# Reshaping a minibinder against a phosphoesterase

The starting design is an 82-residue minibinder that lays two helices across a site made mostly of loops on its target, a phosphoesterase from a Syntrophomonadaceae bacterium.

Target sequence: MRILVLGDTHGRISIVTKVLQQQRFDYMLFTGDFIADAVKISAKLGVKYKGVRGNCDPKTGEEEQIIELDGKRFYIIHGHQYAVKKGYSLLSRRGREVNADAVVCGHTHVSYCKQIDGMWLINPGSPSFPRRSASSYAIVETNGGAIYPNIIEF

Starting design: QSRAERLRFRIAYVEEAIEEVKMKIRILEMLTFIAGRMGKKELYEYYKYAYWQAIHWLEDLQDILDDLKEMLEEELAKEANQ

In silico complex, binder last:
């Protein structure tokens, strides 16, 4: 399974959708800011998705979600709730509490991808408004009961 | 495109976004004021919330712009030493 991970597009989706238009994805996970962008990206790429609201989204919709993809538990949350700008220790604890195989977050506009105590923590960064990193998104591949996340810079 | 040219593009892109959100902030300020004068409480709270989200996003954009300008200065200093 090939999973697209995006977030923190903040209303600007034309560049990233152009970069991705020649690729195929089985699913998209969207980490918020703005959840409305996920609808537009889903339509342009022909990919179904699950998304959460970010701190800059309206107070409607899901703040967090758990989804099983290819037998793996993905915990999706924007991350401002767990102060991810200060580090990932609080969010990692939450991920373990919900038995996540992978935690997917955003908010920082800085990509991050590490395995912590057997659980992946993945932040795709921002394709539109990165901080000091390059513009980015993430691809998560599932194969043989394993998760293979990669940050893609463009 | 050189790295400096890419940074200049990102700077202009963020500067455009800053001007857009500044306009949105002015509009939301006006809509919040009008809703308050009309006694429309739910609409007032809706616009007030949107106003503060736009303010916070503007602050983030300004921080991003500062980062990009620092990165460009560093890149130009590197090119000058080659």
């Amino acid at each position: 399974m090939r999973i697209l991970v995006l977030g923190d597009t903040h209303g600007r989706i034309s560049i990233v959708t152009k970069v991705l238009q020649q690729q195929r994805f089985d699913y998209m996970l969207f980490t918020g800011d703005f959840i409305a962008d996920a609808v537009k990206i889903s339509a342009k790429l022909g990919v179904k998705y699950k998304g959460v609201r970010g701190n800059c989204d309206p107070k409607t919709g899901e703040e967090e979600q758990i989804i099983e993809l290819d037998g793996k538990r993905f915990y999706i949350i924007h991350g401002h709730q767990y102060a991810v700008k200060k580090g990932y220790s609080l969010l990692s604890r939450r991920g373990r509490e919900v038995n996540a195989d992978a935690v997917v977050c955003g908010h920082t506009h800085v990509s991050y991808c590490k395995q912590i105590d057997g659980m992946w923590l993945i932040n795709p960064g921002s394709p539109s408004f990165p901080r000091r990193s390059a513009s980015s998104y993430a691809i998560v591949e599932t194969n043989g009961g394993a998760i293979y996340p990669n940050i893609i810079e463009f | 495109q050189s790295r400096a040219e890419r940074l200049r593009f990102r700077i202009a892109y963020v500067e455009e976004a800053i001007e857009e959100v500044k306009m949105k902030i002015r509009i939301l300020e006006m809509l919040t004021f009008i809703a308050g004068r009309m006694g429309k409480k739910e609409l007032y709270e809706y616009y007030k919330y949107a106003y503060w989200q736009a303010i916070h996003w503007l602050e983030d954009l300004q921080d991003i712009l500062d980062d990009l300008k620092e990165m460009l200065e560093e890149e130009l200093a590197k090119e000058a030493n080659q």

From the binder's first helix, Tyr13 and Ala17 meet target Phe129, and Glu20 pairs with target Arg12. From the second, Trp57 and Leu61 also touch target Phe129, while Asp60, Asp67 and Glu70 form salt bridges with target Lys85, Arg131 and Arg132, respectively.

All structures here are computed, and every outcome is a calculated assessment of the interface, not a measurement. Each design adds swaps to the best so far, called the reference. Residues belong to the binder unless marked as the target's.

1. What do p.Tyr13Glu and p.Gln53Ala do to the starting design? Result: They are predicted to strengthen binding, and both enter the reference. Glu13 gives up the tyrosine's contacts with target Arg12, Ile15 and Phe129. On the second helix, Ala53 settles against target Cys56, which glutamine only grazed, and Trp57 now reaches that cysteine too. A closer fit there may outweigh the lost ring.

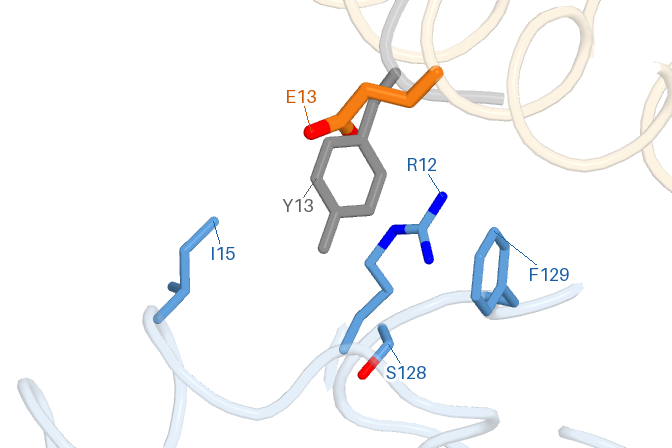
The p.Tyr13Glu swap near target Arg12, Ile15 and Phe129, with the old side chain gray, the new one orange and target residues blue. The close-ups each come from a single predicted structure, whose polar contacts are dashed; the discussion ignores those that don't recur across predictions.

2. How do p.Ile64Val and p.Glu70Met fare on the second helix? Result: The design is far inferior by the score. Val64 still touches target Arg131, which gains a salt bridge from Asp63, but neutral Met70 loses the bridge to target Arg132. That missing charge pair is a plausible cost.

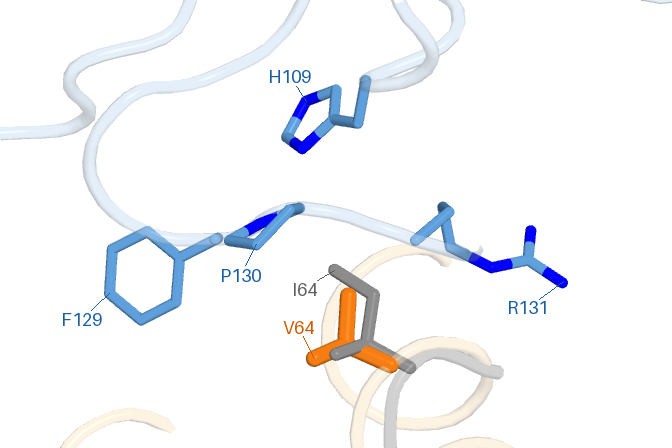
The p.Ile64Val swap with target Phe129, Pro130 and Arg131.

3. What happens with two phenylalanines, p.Glu20Phe and p.Ile64Phe? Result: Binding is predicted to weaken greatly. Phe20 forfeits the salt bridge to target Arg12, and position 64 shifts from target Arg131 to target Phe129 and Pro130. Despite new contacts elsewhere, Val14 and Ala17 leave target Phe129 and Trp57 leaves target His109, suggesting that the ring crowds this patch.

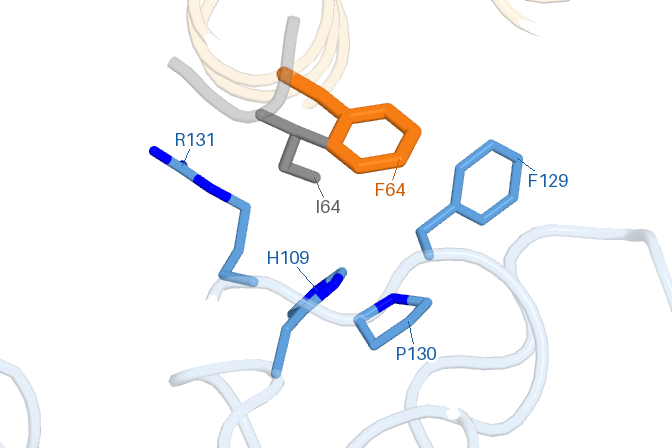
The p.Ile64Phe swap with target His109, Phe129, Pro130 and Arg131.

4. What if p.Glu20Phe comes with p.Tyr49Trp? Result: This design is less likely to bind, by the model. The bridge to target Arg12 disappears again. On the second helix, Tyr49 lay against target Pro58 and Lys59, whereas tryptophan keeps only the lysine. Val14 also parts from target Phe129.

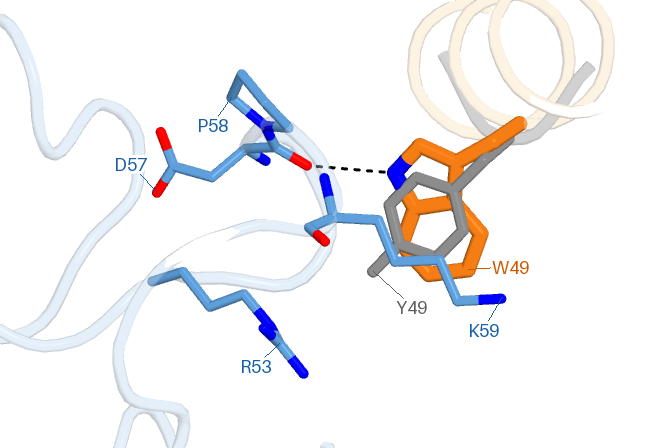
The p.Tyr49Trp swap with target Pro58 and Lys59.

5. Where do p.Ile64Ser and p.Met71Ile lead? Result: The pair is predicted to be highly damaging. Small, polar Ser64 scarcely reaches target Arg131, and branched Ile71 loses methionine's contact with target Arg132. The bridges from Glu70 and Glu74 to that arginine vanish too, so methionine may help position it.

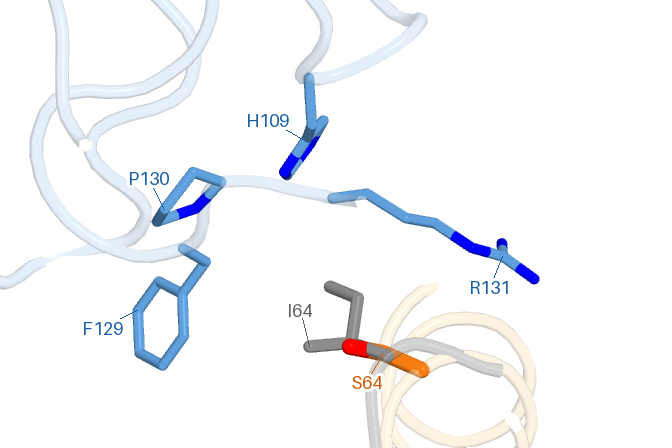
The p.Ile64Ser swap with target Pro130 and Arg131.

6. How does the reference respond to p.Glu20Asp and p.Ala53Thr? Result: By the score, the new design is far inferior. Asp20 still pairs with target Arg12, now joined by Glu16, and Thr53 still touches target Cys56. The contacts do not explain the drop.

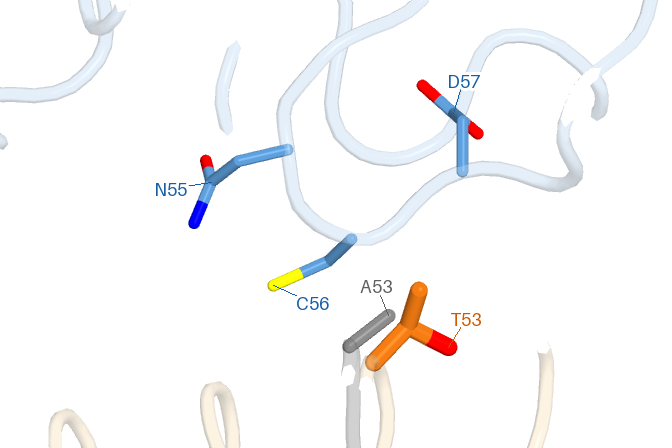
The p.Ala53Thr swap with target Asn55, Cys56 and Asp57.

7. What follows from p.Leu61Ala and p.Glu74Ile? Result: The model finds binding much less likely. Leu61 rested against target Phe129 and Glu74 paired with target Arg132. The new design cannot be placed reliably, so its contacts are unknown, but removing both nonpolar bulk and a complementary charge may undermine the fit.

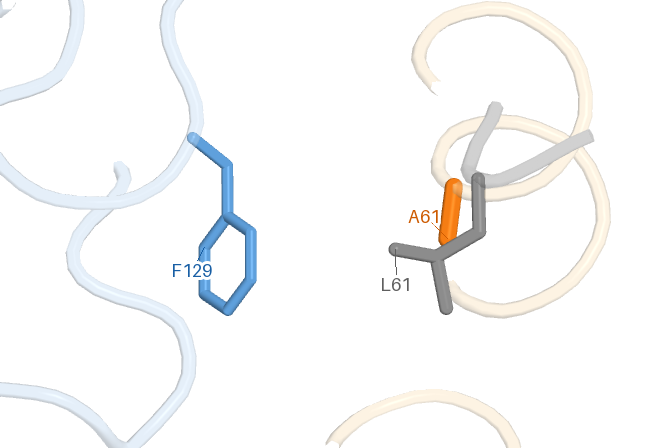
The p.Leu61Ala swap with target Phe129.

8. What do p.Met71Phe and p.Glu74Arg do late in the second helix? Result: They are predicted to weaken binding. Phe71 maintains contact with target Arg132, but the salt bridges from positions 70 and 74 are gone. Reversing the charge at 74 probably turns attraction into repulsion.

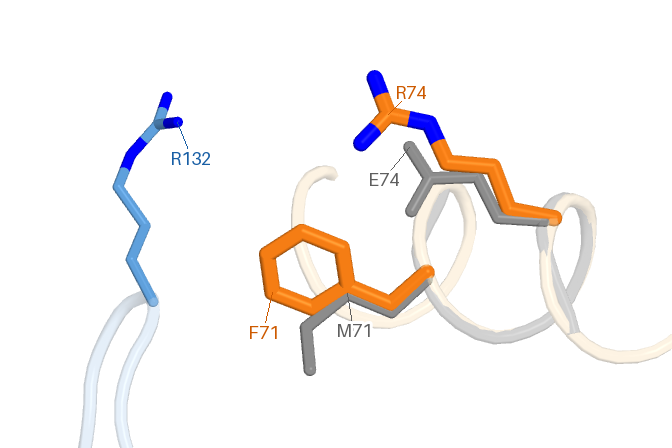
The p.Met71Phe and p.Glu74Arg swaps with target Arg132.

9. How do p.Arg10Tyr and p.Ala17Trp fare on the first helix? Result: The design is inferior by the score. Arg10's hydrogen bonds to the backbone of target Pro130 and Arg131 give way to tyrosine bonding with that of target Ser128. Trp17 spreads from target Phe129 onto target Gly11 and Arg12, while Glu13 replaces Glu20 as that arginine's partner and Val14 loses its contact. The broader ring apparently does not repay these rearrangements.

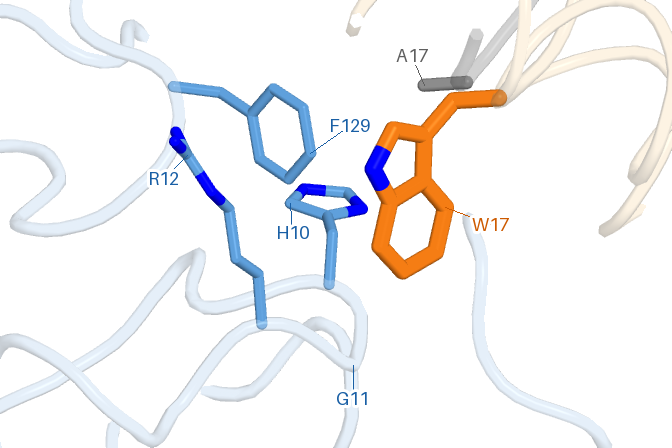
The p.Ala17Trp swap with target Gly11, Arg12 and Phe129.

10. What comes of adding charges through p.Tyr49Lys and p.Met71Asp? Result: A large loss in binding is predicted. Lys49 lets go of target Pro58 and Lys59, perhaps repelled by the latter. Asp71, although acidic, does not engage target Arg132, and the Glu70 and Glu74 bridges break. Methionine's long nonpolar chain seems to suit this spot better than a short acid.

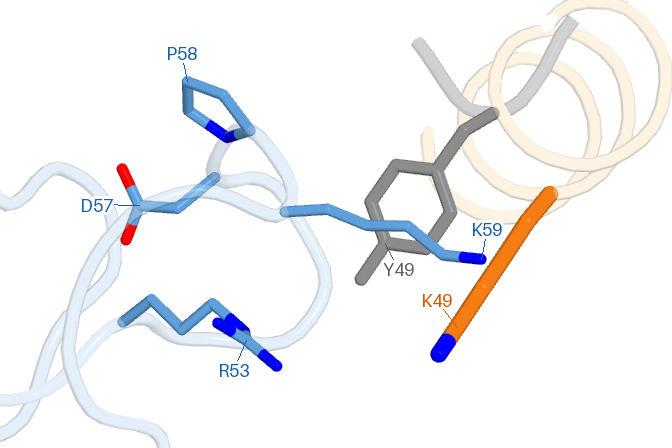
The p.Tyr49Lys swap with target Pro58 and Lys59.

11. What about smaller side chains, p.Met23Ala and p.Tyr49Ser? Result: The pair is predicted to be advantageous and joins the reference. Position 23, on the first helix, has no lasting target contact before or after. Ser49 leaves target Pro58 but stays against target Lys59 and hydrogen-bonds to its backbone. Ala50, Ala53 and Trp57 gain contacts with target Pro58, Asp57 and Phe34, respectively, although Asp67 slips off target Arg132. A small hydroxyl side chain may let the helix approach the loop.

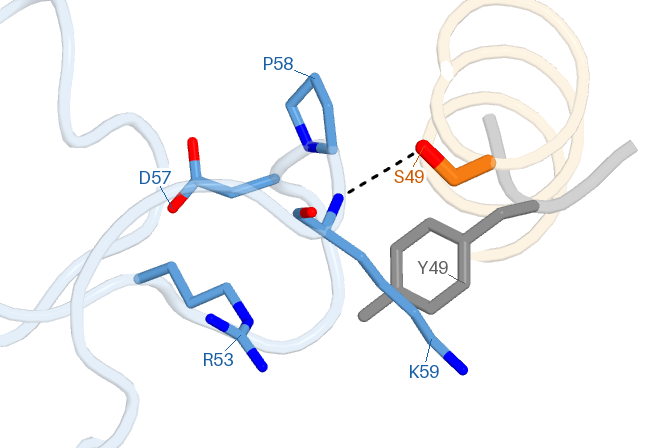
The p.Tyr49Ser swap with target Asp57, Pro58 and Lys59.

12. How do the conservative p.Ile64Val and p.Asp67Glu compare? Result: By the model, this design is less likely to bind. Both positions keep their interactions with target Arg131, yet Arg10 loses its hydrogen bond to that residue's backbone and Met71 leaves target Arg132. Side-chain length may matter even when the chemistry is preserved.

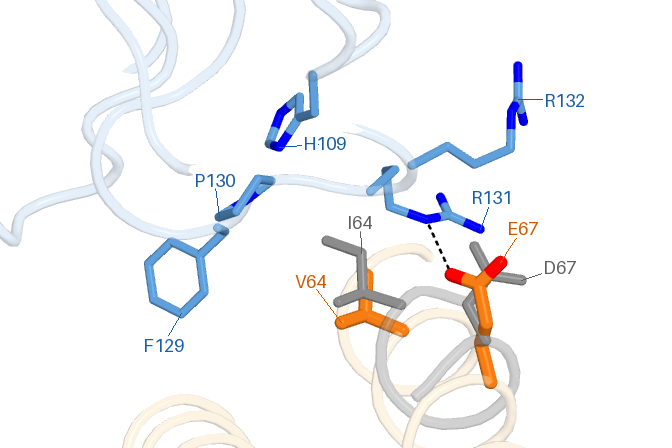
The p.Ile64Val and p.Asp67Glu swaps with target Arg131 and Arg132.

13. What is the effect of p.Ala53Leu and p.Asp60Trp? Result: They are predicted to weaken binding sharply. Leu53 keeps target Cys56 but loses target Asp57. Trp60 touches target Lys85, His109 and Arg131 and hydrogen-bonds to the histidine, but sacrifices the salt bridge to the lysine. Arg10 and Ser49 lose hydrogen bonds to the target backbone, hinting that the added bulk displaces the binder.

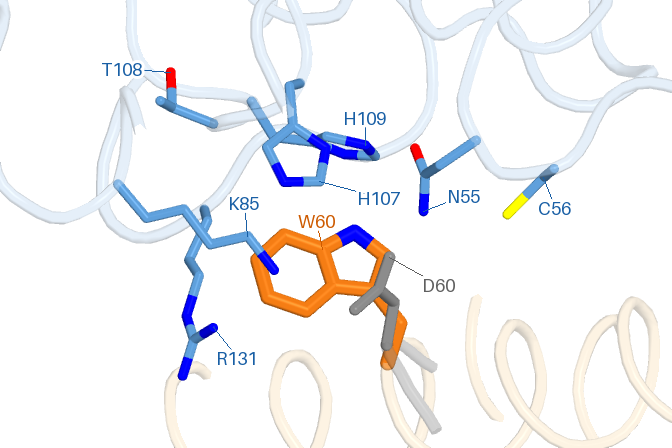
The p.Asp60Trp swap with target Lys85, His109 and Arg131.

14. Where do p.Leu61Gln and p.Asp63Arg leave the design? Result: It is far inferior by the score. No dependable placement emerges, leaving only the old contacts to reason from. Polar glutamine replaces the leucine beside target Phe129, and a positive charge appears where Asp63 brushed target Arg131. Either could be responsible, though design 7 also loses both Leu61 and a reliable placement.

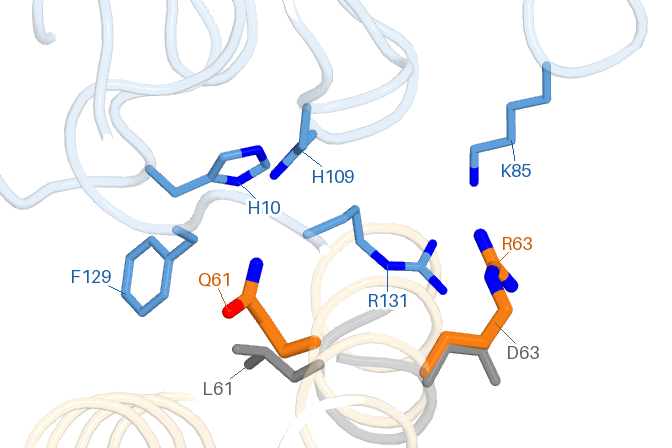
The p.Leu61Gln and p.Asp63Arg swaps, laid onto the earlier design's pose, with target Phe129 and Arg131.

15. What do p.His56Asn and p.Leu68Val bring to the second helix? Result: The design is more likely to bind, by the model, and becomes the reference. His56 only skimmed target Asn55 and Cys56, whereas the compact amide of Asn56 hydrogen-bonds to the backbone of target Asn55. Asp67 also regains target Arg132. Neither residue at 68 steadily touches the target, so the new bond is the likelier explanation, though it is not tested alone.

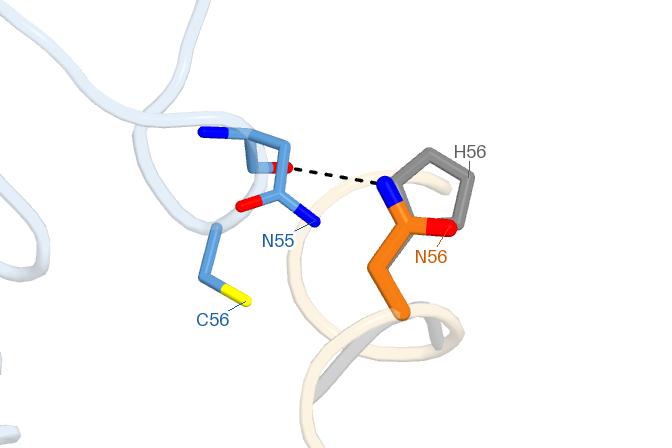
The p.His56Asn swap with target Asn55 and Cys56.

16. How do the aromatic swaps p.Asn56Phe and p.Asp67Tyr turn out? Result: They are predicted to be damaging. Phe56 cannot keep the hydrogen bond to target Asn55. Tyr67 lies against target Arg131 and Arg132 without aspartate's salt bridge, and Glu70, Met71 and Glu74 all disengage from target Arg132. Rings seem poor substitutes for these polar interactions.

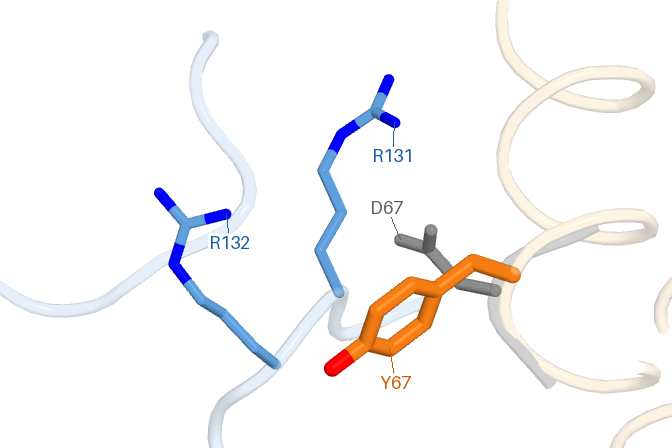
The p.Asp67Tyr swap with target Arg131 and Arg132.

The best overall is design 15, far superior to the start by the score and with a confidently predicted interface. It carries p.Tyr13Glu, p.Met23Ala, p.Tyr49Ser, p.Gln53Ala, p.His56Asn and p.Leu68Val.

Final design: QSRAERLRFRIAEVEEAIEEVKAKIRILEMLTFIAGRMGKKELYEYYKSAYWAAINWLEDLQDILDDVKEMLEEELAKEANQ

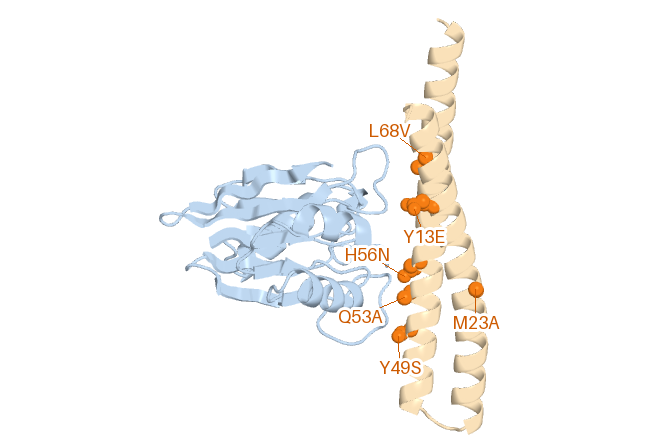
The whole final complex, with the target pale blue, the binder pale orange and side chains that differ from the start as orange spheres.

Because the swaps come in pairs, preferences at single positions remain inferences. The predictions favor a nonpolar cluster of Val14, Ala17, Trp57 and Leu61 around target Phe129, with Ile64 and Met71 lying along target Arg131 and Arg132. Around it, they favor acids facing positive charges: Glu20 for target Arg12, Asp60 for target Lys85, Asp67 for target Arg131, and Glu70 and Glu74 for target Arg132. Arg10 adds hydrogen bonds to the target backbone.

Along the target loop from Asn55 to Lys59, the predictions favor compact side chains: alanine at binder position 53, and serine at 49 and asparagine at 56 to bond with the backbone. They disfavor bulky replacements along that loop, removing or reversing the salt-bridging charges, and resizing Leu61, Ile64 or Met71 or making them polar.